The target was tRNA (cytidine(56)-2'-O)-methyltransferase from Methanocella arvoryzae.

Target sequence: MQDIVILRLGHRPERDARVTTHVGLTARALGAKGMLLTTDDKSVAESIQRVAAAWGGDFWVRAGVSYRSEIRQWKEKGGFVVHLTMYGINLPGCLEQIQEQFKGRGVMIIVGAEKVPGDIYGLADYNVAVGNQPHSEIAALALFMDKLQEGKSLMHEFKGGELKIIPSEHGKSVVKNR

Starting nanobody, numbered sequentially along its chain: QVQLQESGGGLVQPGSSLRLSCAASGFTFEKYPMHWVRQAPGKGPEWVSIIFEDGDLTNYATSVKGRFSISRDNPSKTLYLQMNSLRPEDSAVYYCARAPEEYSASPPPLEHFPYRGQGTQVTVSS

Folding the sequences together gives this model.
């Protein structure tokens, strides 16, 4: 599977800490390699990193990055860019093309908060709506990642964690590995 | 005050080339990515291309890739669009444009490119 990286734009520490944390946790759970955060908010980065340490995997967070530099570097490595926006082409109309690109290229998924640079629409290779209706960017990310991976996103394994869930019909079961 | 003035349009035959120019003033041109946008009669605006402030990153609409080339000259504050192998579907008013630094996702702006000029007409017909 090719790499999936999230670029979170427009994060405001006083307003978006919860949502951005859950964008990162959702991305991790669905098989992303890491999240880039343009705002230098180390608290959000540390919160996500603590989850990764507890539950396993190698998901990384880097805060305070330049979106222009990161997009440039991603494209230079042969990657492509998807911007999730309700103004984009609805996912059913572009999903097959995006899946074909993902067979040979890593994807950077741009998830914006309340405000984003207008240049993003020109920088993205695909501007994609997960429905052309306003709703949660977390929901858009989750649905997009699942469709991109053809339902396999829920089967990702997380190695090296301190804790592991044992699925249970009627309760919760957690074992310690370390 | 942002001012943009496009020029270089005209009436040409299919397969021809044109070079559009855009003179910029009222802002620090070299610090902003610049765009070309076009609008054909009875249609909505269509994004064409972007170039970053130092020219190191460009992107193009699928409909023009391989035929159009965006460039800029920061000392003269001028943006260019070289259009080769022109087709009748390229006929439009062409605008150079600057996107807003911040753009609210909710509610949407009425115009994605609020900083643009008067445009220059390109007509491709036999």
């Amino acid at each position: 599977m090719q790499d999936i990286v999230i670029l979170r734009l427009g994060h405001r520490p006083e307003r978006d800490a919860r949502v951005t944390t859950h964008v990162g946790l959702t991305a991790r759970a669905l098989g992303a390699k890491g999240m880039l955060l343009t705002t230098d908010d180390k608290s959000v980065a540390e919160s996500i990193q603590r989850v990764a340490a507890a539950w396993g995997g190698d998901f990384w967070v880097r805060a305070g990055v330049s979106y222009r530099s990161e997009i440039r570097q991603w494209k230079e490595k042969g990657g492509f860019v998807v911007h999730l926006t309700m103004y984009g082409i609805n996912l059913p109309g572009c999903l097959e093309q995006i899946q074909e690109q993902f067979k040979g290229r890593g994807v950077m998924i741009i998830v914006g908060a309340e405000k984003v640079p207008g240049d993003i629409y020109g920088l993205a290779d695909y501007n994609v709506a997960v429905g052309n209706q306003p709703h949660s960017e977390i929901a858009a990310l989750a649905l997009f990642m699942d469709k991109l991976q053809e339902g396999k996103s829920l089967m990702h394994e997380f190695k090296g964690g301190e804790l592991k869930i044992i699925p249970s019909e009627h309760g919760k079961s957690v074992v310690k590995n370390r | 005050q942002v001012q943009l003035q496009e020029s270089g349009g005209g009436l040409v035959q299919p397969g021809s080339s044109l070079r559009l120019s855009c003179a910029a003033s009222g802002f620090t041109f070299e610090k902003y990515p610049m765009h070309w946008v076009r609008q054909a009669p009875g249609k909505g605006p269509e994004w064409v291309s972007i170039i970053f402030e130092d020219g190191d990153l460009t992107n193009y609409a699928t409909s023009v890739k391989g035929r159009f080339s965006i460039s800029r000259d920061n000392p003269s504050k001028t943006l260019y669009l070289q259009m080769n192998s022109l087709r009748p579907e390229d006929s439009a008013v062409y605008y150079c444009a600057r996107a807003p630094e911040e753009y609210s996702a909710s509610p949407p702006p009425l115009e994605h490119f609020p900083y643009r000029g008067q445009g220059t007409q390109v007509t491709v017909s036999s």

Every structure and binding outcome here was predicted by a computer model, and none was measured.

The first trial was L57D+P108Y. Binder Leu57, in CDR2, lay against target Arg72, and Pro108, in CDR3, against target Tyr87. The pair was predicted to diminish binding sharply and was dropped. The binder could not be placed reliably, so no contacts showed which substitution was responsible.

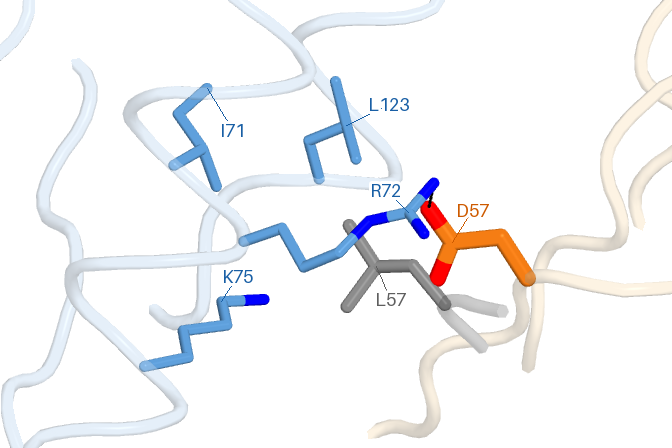
L57D beside target Ile71, Arg72, Lys75 and Leu123, with the old side chain gray, the new one orange and target residues blue. Dashes in these pictures mark polar contacts in a single prediction; only those that persist from model to model count as bonds in the text.

Next came S106N, at a CDR3 serine that grazed target Glu114. The predicted effect was neutral, and the serine stayed. Asn106 only brushed target Tyr87, apparently trading one marginal contact for another.

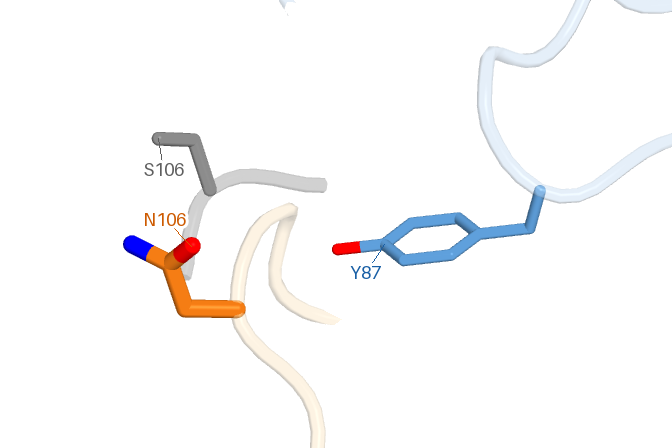
S106N near target Tyr87.

In E101W+P108Y, both in CDR3, Glu101 had skimmed target Val116, Pro117 and Gly118, while Pro108 met target Tyr87. This was predicted to be neutral, and neither was kept. Trp101 covered target Lys115 through Pro117, and Tyr108 reached target Tyr87 and Tyr121, but the added contact brought no advantage. Tolerance of Tyr108 here cast suspicion on L57D in the first trial.

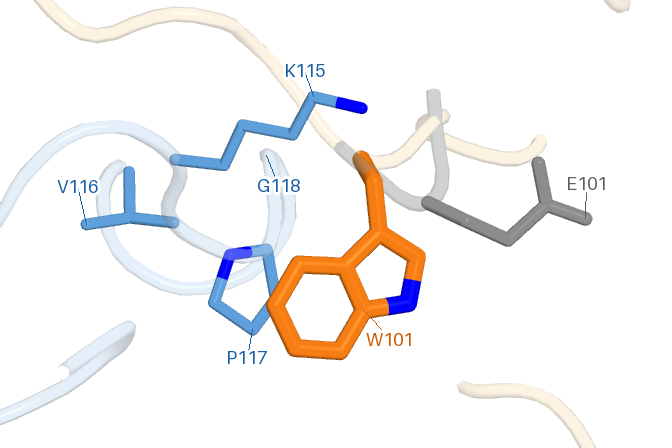
E101W along target residues Lys115 to Gly118.

P33E+S104W replaced Pro33, which sat in CDR1 against target Arg68 and Asp119, and Ser104, a CDR3 residue at the edge of target Glu114 and Lys115. It was predicted to be strongly deleterious and was discarded, with no dependable complex to inspect. Glutamate may have been repelled by target Asp119, though the bulky tryptophan could also have been at fault.

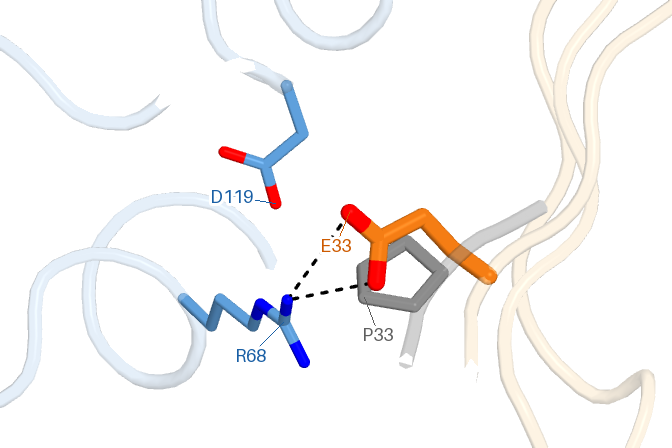
P33E beside target Arg68 and Asp119.

D56Y removed a CDR2 aspartate that formed a salt bridge with target Arg72. Predicted binding held level, and the substitution was set aside. Tyr56 rested against that arginine and hydrogen-bonded to target Glu76, while binder Asp54 took over the salt bridge, which probably cushioned the loss.

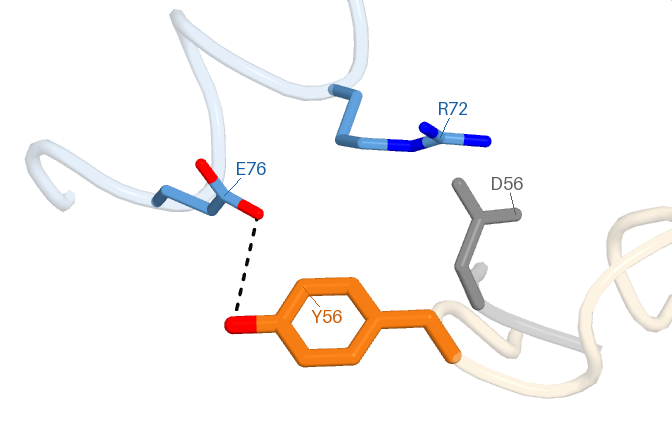
D56Y with target Arg72 and Glu76.

H112W enlarged a CDR3 histidine that hydrogen-bonded to the backbone of target Gly118 and leaned on both Gly118 and Tyr121. It was predicted to diminish binding, so the histidine remained. The modelled placement was uncertain; perhaps the fused rings of tryptophan were too large for this spot.

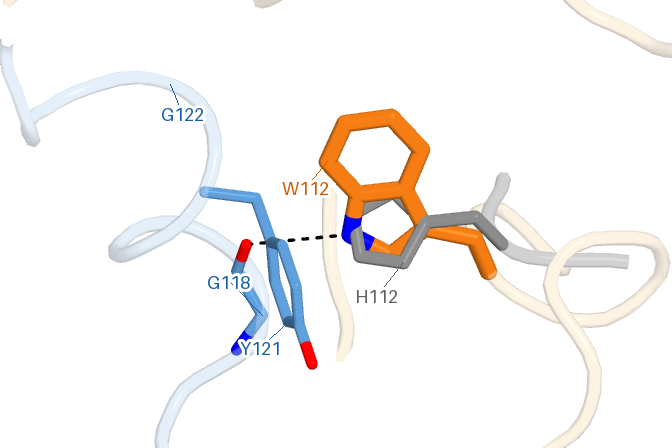
H112W near target Gly118, Tyr121 and Gly122.

P33L returned to the CDR1 proline over target Arg68 and Asp119. The substitution was predicted to boost binding, and this became the best design so far. Leu33 kept both neighbours and also reached target Leu123, suggesting that a longer nonpolar side chain filled space that proline left open. Elsewhere, binder Phe52 and Asp54 engaged target Arg72, and the backbone of binder Lys31 hydrogen-bonded to target Arg68.

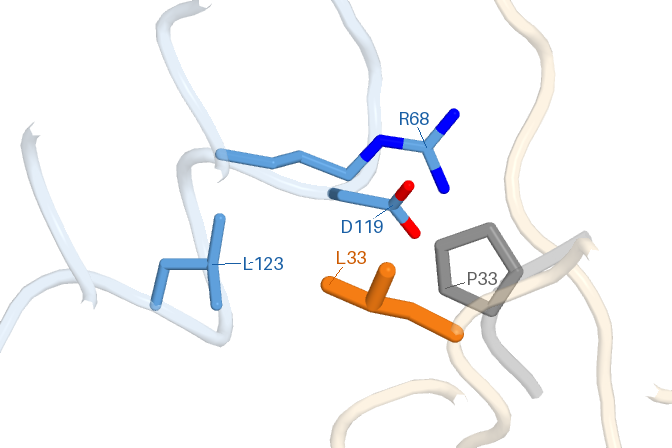
P33L among target Arg68, Asp119 and Leu123.

On that background, P100G altered a CDR3 proline that touched target Gly118 and shared a backbone hydrogen bond with it. The change was predicted to be neutral and was not adopted. Glycine preserved the bond, which needs no side chain, while the backbone bond to target Val116 passed from binder Tyr103 to Glu102.

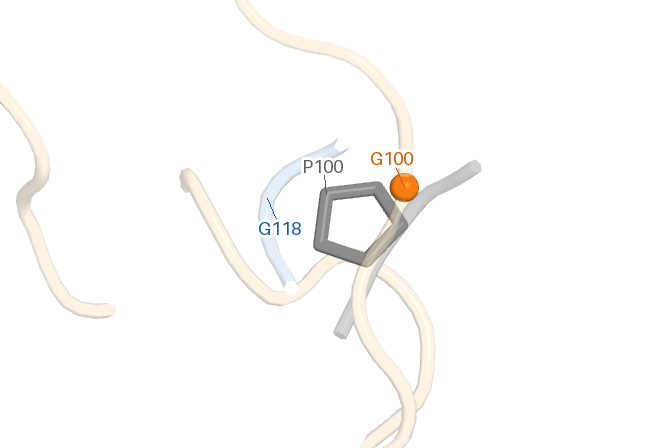
P100G next to target Gly118.

L33F+D56S changed the leucine lying on target Arg68, Asp119 and Leu123, along with the aspartate that paired with target Arg72 but sat near the like charge of target Glu76. Together they were predicted to be slightly beneficial, and both were carried forward. Phe33 had the same partners as leucine, and Ser56 hydrogen-bonded to target Arg72. Fuller packing or relief of repulsion could have helped; this trial could not separate them.

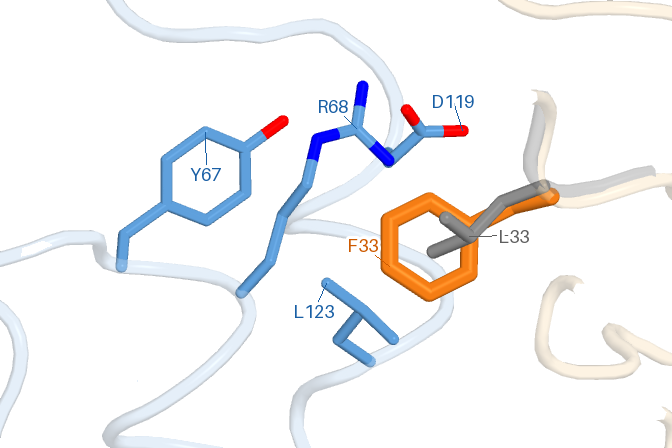
L33F with target Tyr67, Arg68, Asp119 and Leu123.

K31E reversed the charge of a CDR1 lysine in faint contact with target Arg68. Predicted binding was essentially unchanged, and lysine was retained. Glu31 hardly met the arginine either, and was presumably too peripheral for the opposite charges to matter.

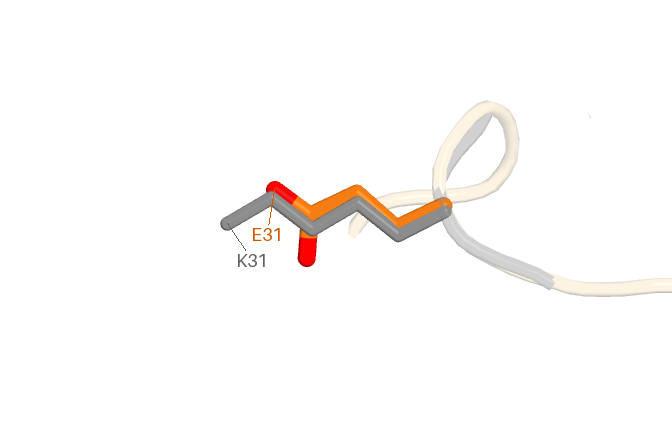
K31E, with no target residue close enough to be drawn.

D54E+E101Y lengthened the CDR2 aspartate bridged to target Arg72 and replaced the CDR3 glutamate that brushed target Pro117 and Gly118. The combination was predicted to be highly deleterious and went no further. Without a trustworthy arrangement of the two proteins, the cause remained unresolved.

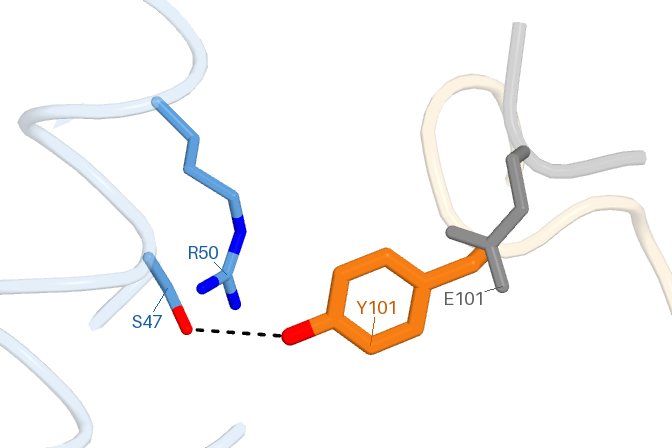
E101Y, with the old binder laid onto the new pose, near target Ser47 and Arg50.

F33R+E53D acted on Phe33, over target Arg68, Asp119 and Leu123, and on Glu53 of CDR2, which formed salt bridges with target Arg68 and Arg72. These substitutions were predicted to diminish binding greatly and were rejected. No reliable complex emerged. A positive charge beside target Arg68 could have been costly, as could the shorter reach of aspartate.

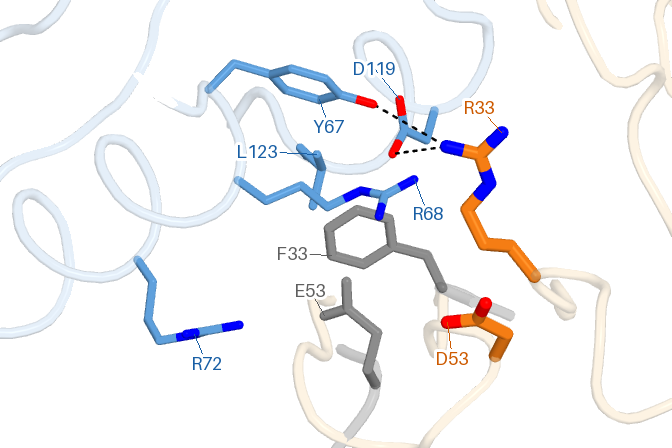
F33R+E53D with target Tyr67, Arg68, Arg72, Asp119 and Leu123.

Y103V trimmed a CDR3 tyrosine whose backbone hydrogen-bonded to that of target Val116. It was predicted to be beneficial and joined the best design so far. Val103 held the bond and nestled against target Val116 and Gly118. A compact, beta-branched side chain favors an extended backbone, which may have suited pairing with this target loop.

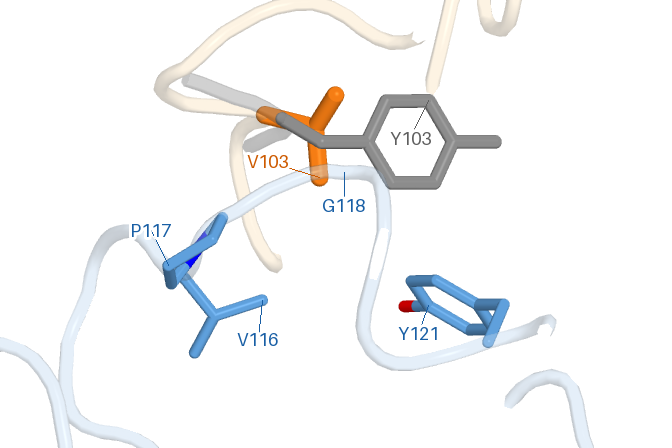
Y103V beside target Val116, Pro117, Gly118 and Tyr121.

E53D was then tried alone, shortening the glutamate between target Arg68 and Arg72. The prediction was neutral, and Glu53 stayed. Asp53 bridged only to target Arg72, which seemed to suffice. That made F33R the likelier cause of the earlier pair's large predicted loss.

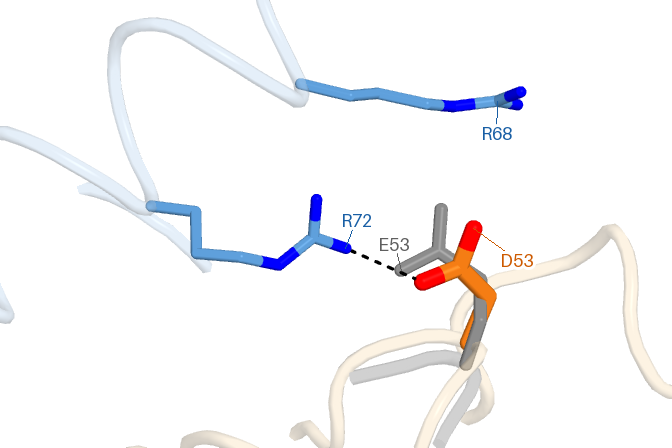
E53D facing target Arg68 and Arg72.

H112Y exchanged the histidine that bonded to target Gly118 and lay against target Tyr121. It was predicted neither to boost nor to diminish binding and was left out. Tyr112 found no consistent partner, but binder Pro109 and Leu110 settled against target Tyr121, possibly compensating.

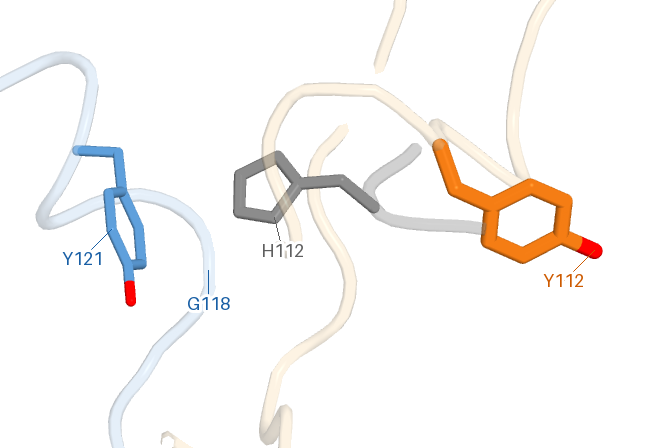
H112Y near target Gly118 and Tyr121.

S106L replaced the CDR3 serine, whose backbone by now hydrogen-bonded to target Tyr87. Leucine was predicted to be deleterious and was not kept. The bond survived, and binder Pro107 even added one to the same tyrosine, so the contacts did not explain the result. Since asparagine had been tolerated, this position may prefer a small or polar residue.

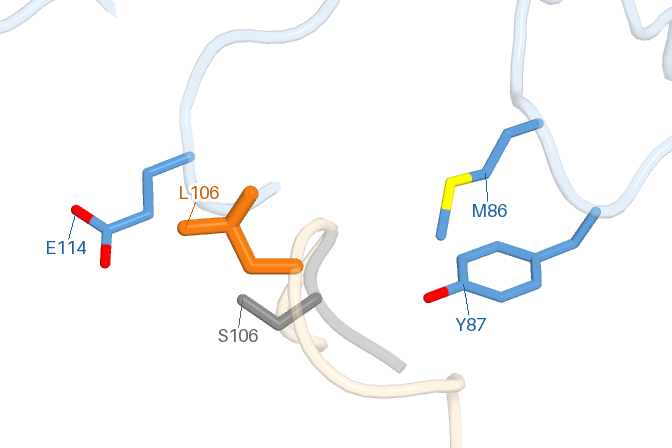
S106L with target Met86, Tyr87 and Glu114.

F33L put leucine back where phenylalanine covered target Arg68, Asp119 and Leu123. The reversal was predicted to diminish binding, so Phe33 remained. Leucine touched the same residues, but binder Glu53 and Leu57 lost their contacts with target Arg72. With Ser56 held constant, this isolated an advantage for phenylalanine, whose ring probably filled the site better.

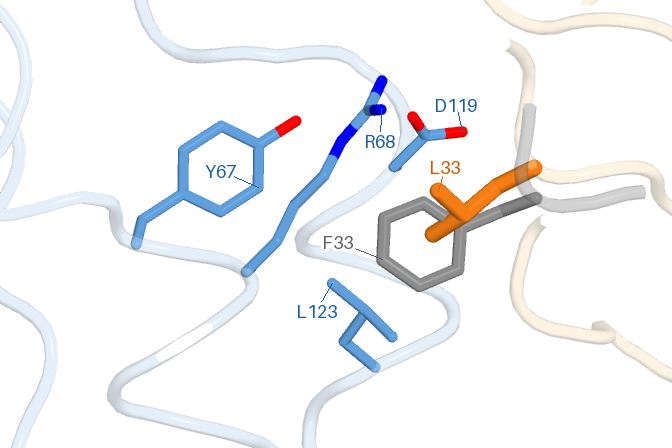
F33L among target Tyr67, Arg68, Asp119 and Leu123.

P100G+H112Y changed two CDR3 residues that both hydrogen-bonded to the backbone of target Gly118, the histidine also touching target Tyr121. The pair was predicted to be neutral and was not taken up. Gly100 kept its bond, and Tyr112 met both target residues, hydrogen-bonding to Tyr121. Contacts lost by binder Leu57 and Val103 may have offset any gain.

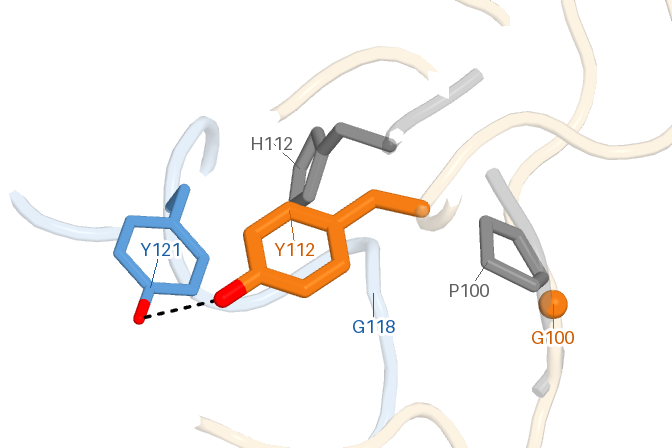
P100G+H112Y beside target Gly118 and Tyr121.

P107A+H112Y combined the same histidine replacement, next to target Gly118 and Tyr121, with removal of a CDR3 proline that grazed target Met86 and Tyr87. This was predicted to boost binding, and both substitutions were kept. Ala107 only brushed target Tyr87, while Tyr112 lay against target Gly118 and Tyr121. Because H112Y alone had been neutral, alanine seemed to matter, perhaps by letting the loop relax. It was never tried alone, however, so the gain may have required both.

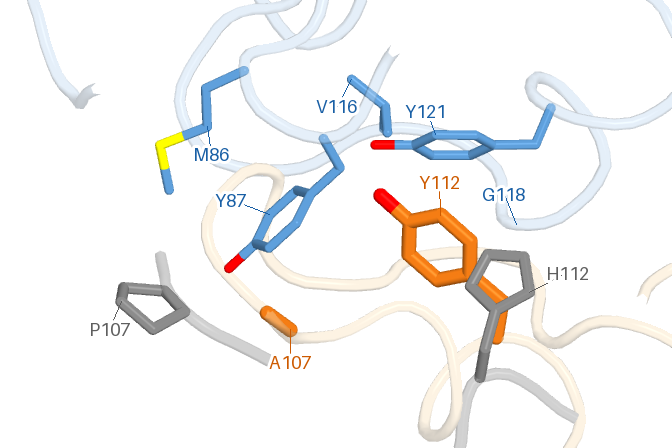
P107A+H112Y with target Met86, Tyr87, Val116, Gly118 and Tyr121.

That variant was the best overall. It differed from the start by P33F+D56S+Y103V+P107A+H112Y and was predicted to bind far better, with a confidently modelled interface.

Final sequence: QVQLQESGGGLVQPGSSLRLSCAASGFTFEKYFMHWVRQAPGKGPEWVSIIFEDGSLTNYATSVKGRFSISRDNPSKTLYLQMNSLRPEDSAVYYCARAPEEVSASAPPLEYFPYRGQGTQVTVSS

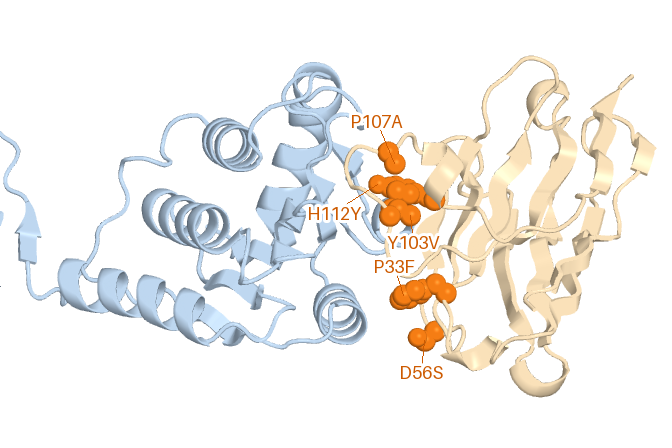
The whole final complex, with the target pale blue, the binder pale orange and side chains that differ from the start as orange spheres.

Taken together, the predictions favored a binder that covered the target's helical surface around Gly122 and Leu123 with nonpolar side chains: Trp47, Ile50, Phe52 and, at position 33, phenylalanine over leucine and leucine over proline. Around this patch, binder Glu53, Asp54 and Glu101 supplied acidic partners for the target's Arg68 and Arg72, while His35 and Asn59 added hydrogen bonds. Binder position 56 did not need a charge, and Leu57 lay along target Arg72 and Lys75.

Along the target loop from Glu114 to Gly118, the favored design paired backbone to backbone through binder positions 100, 103 and 105, with compact valine preferred to tyrosine at 103. Further along CDR3, the predictions favored a small polar residue at 106 and Ala107 together with Tyr112. They argued against leucine at 106, tryptophan at 112 and, less certainly because the evidence came from paired substitutions, a charge at 33, aspartate at 57 and the combination D54E+E101Y.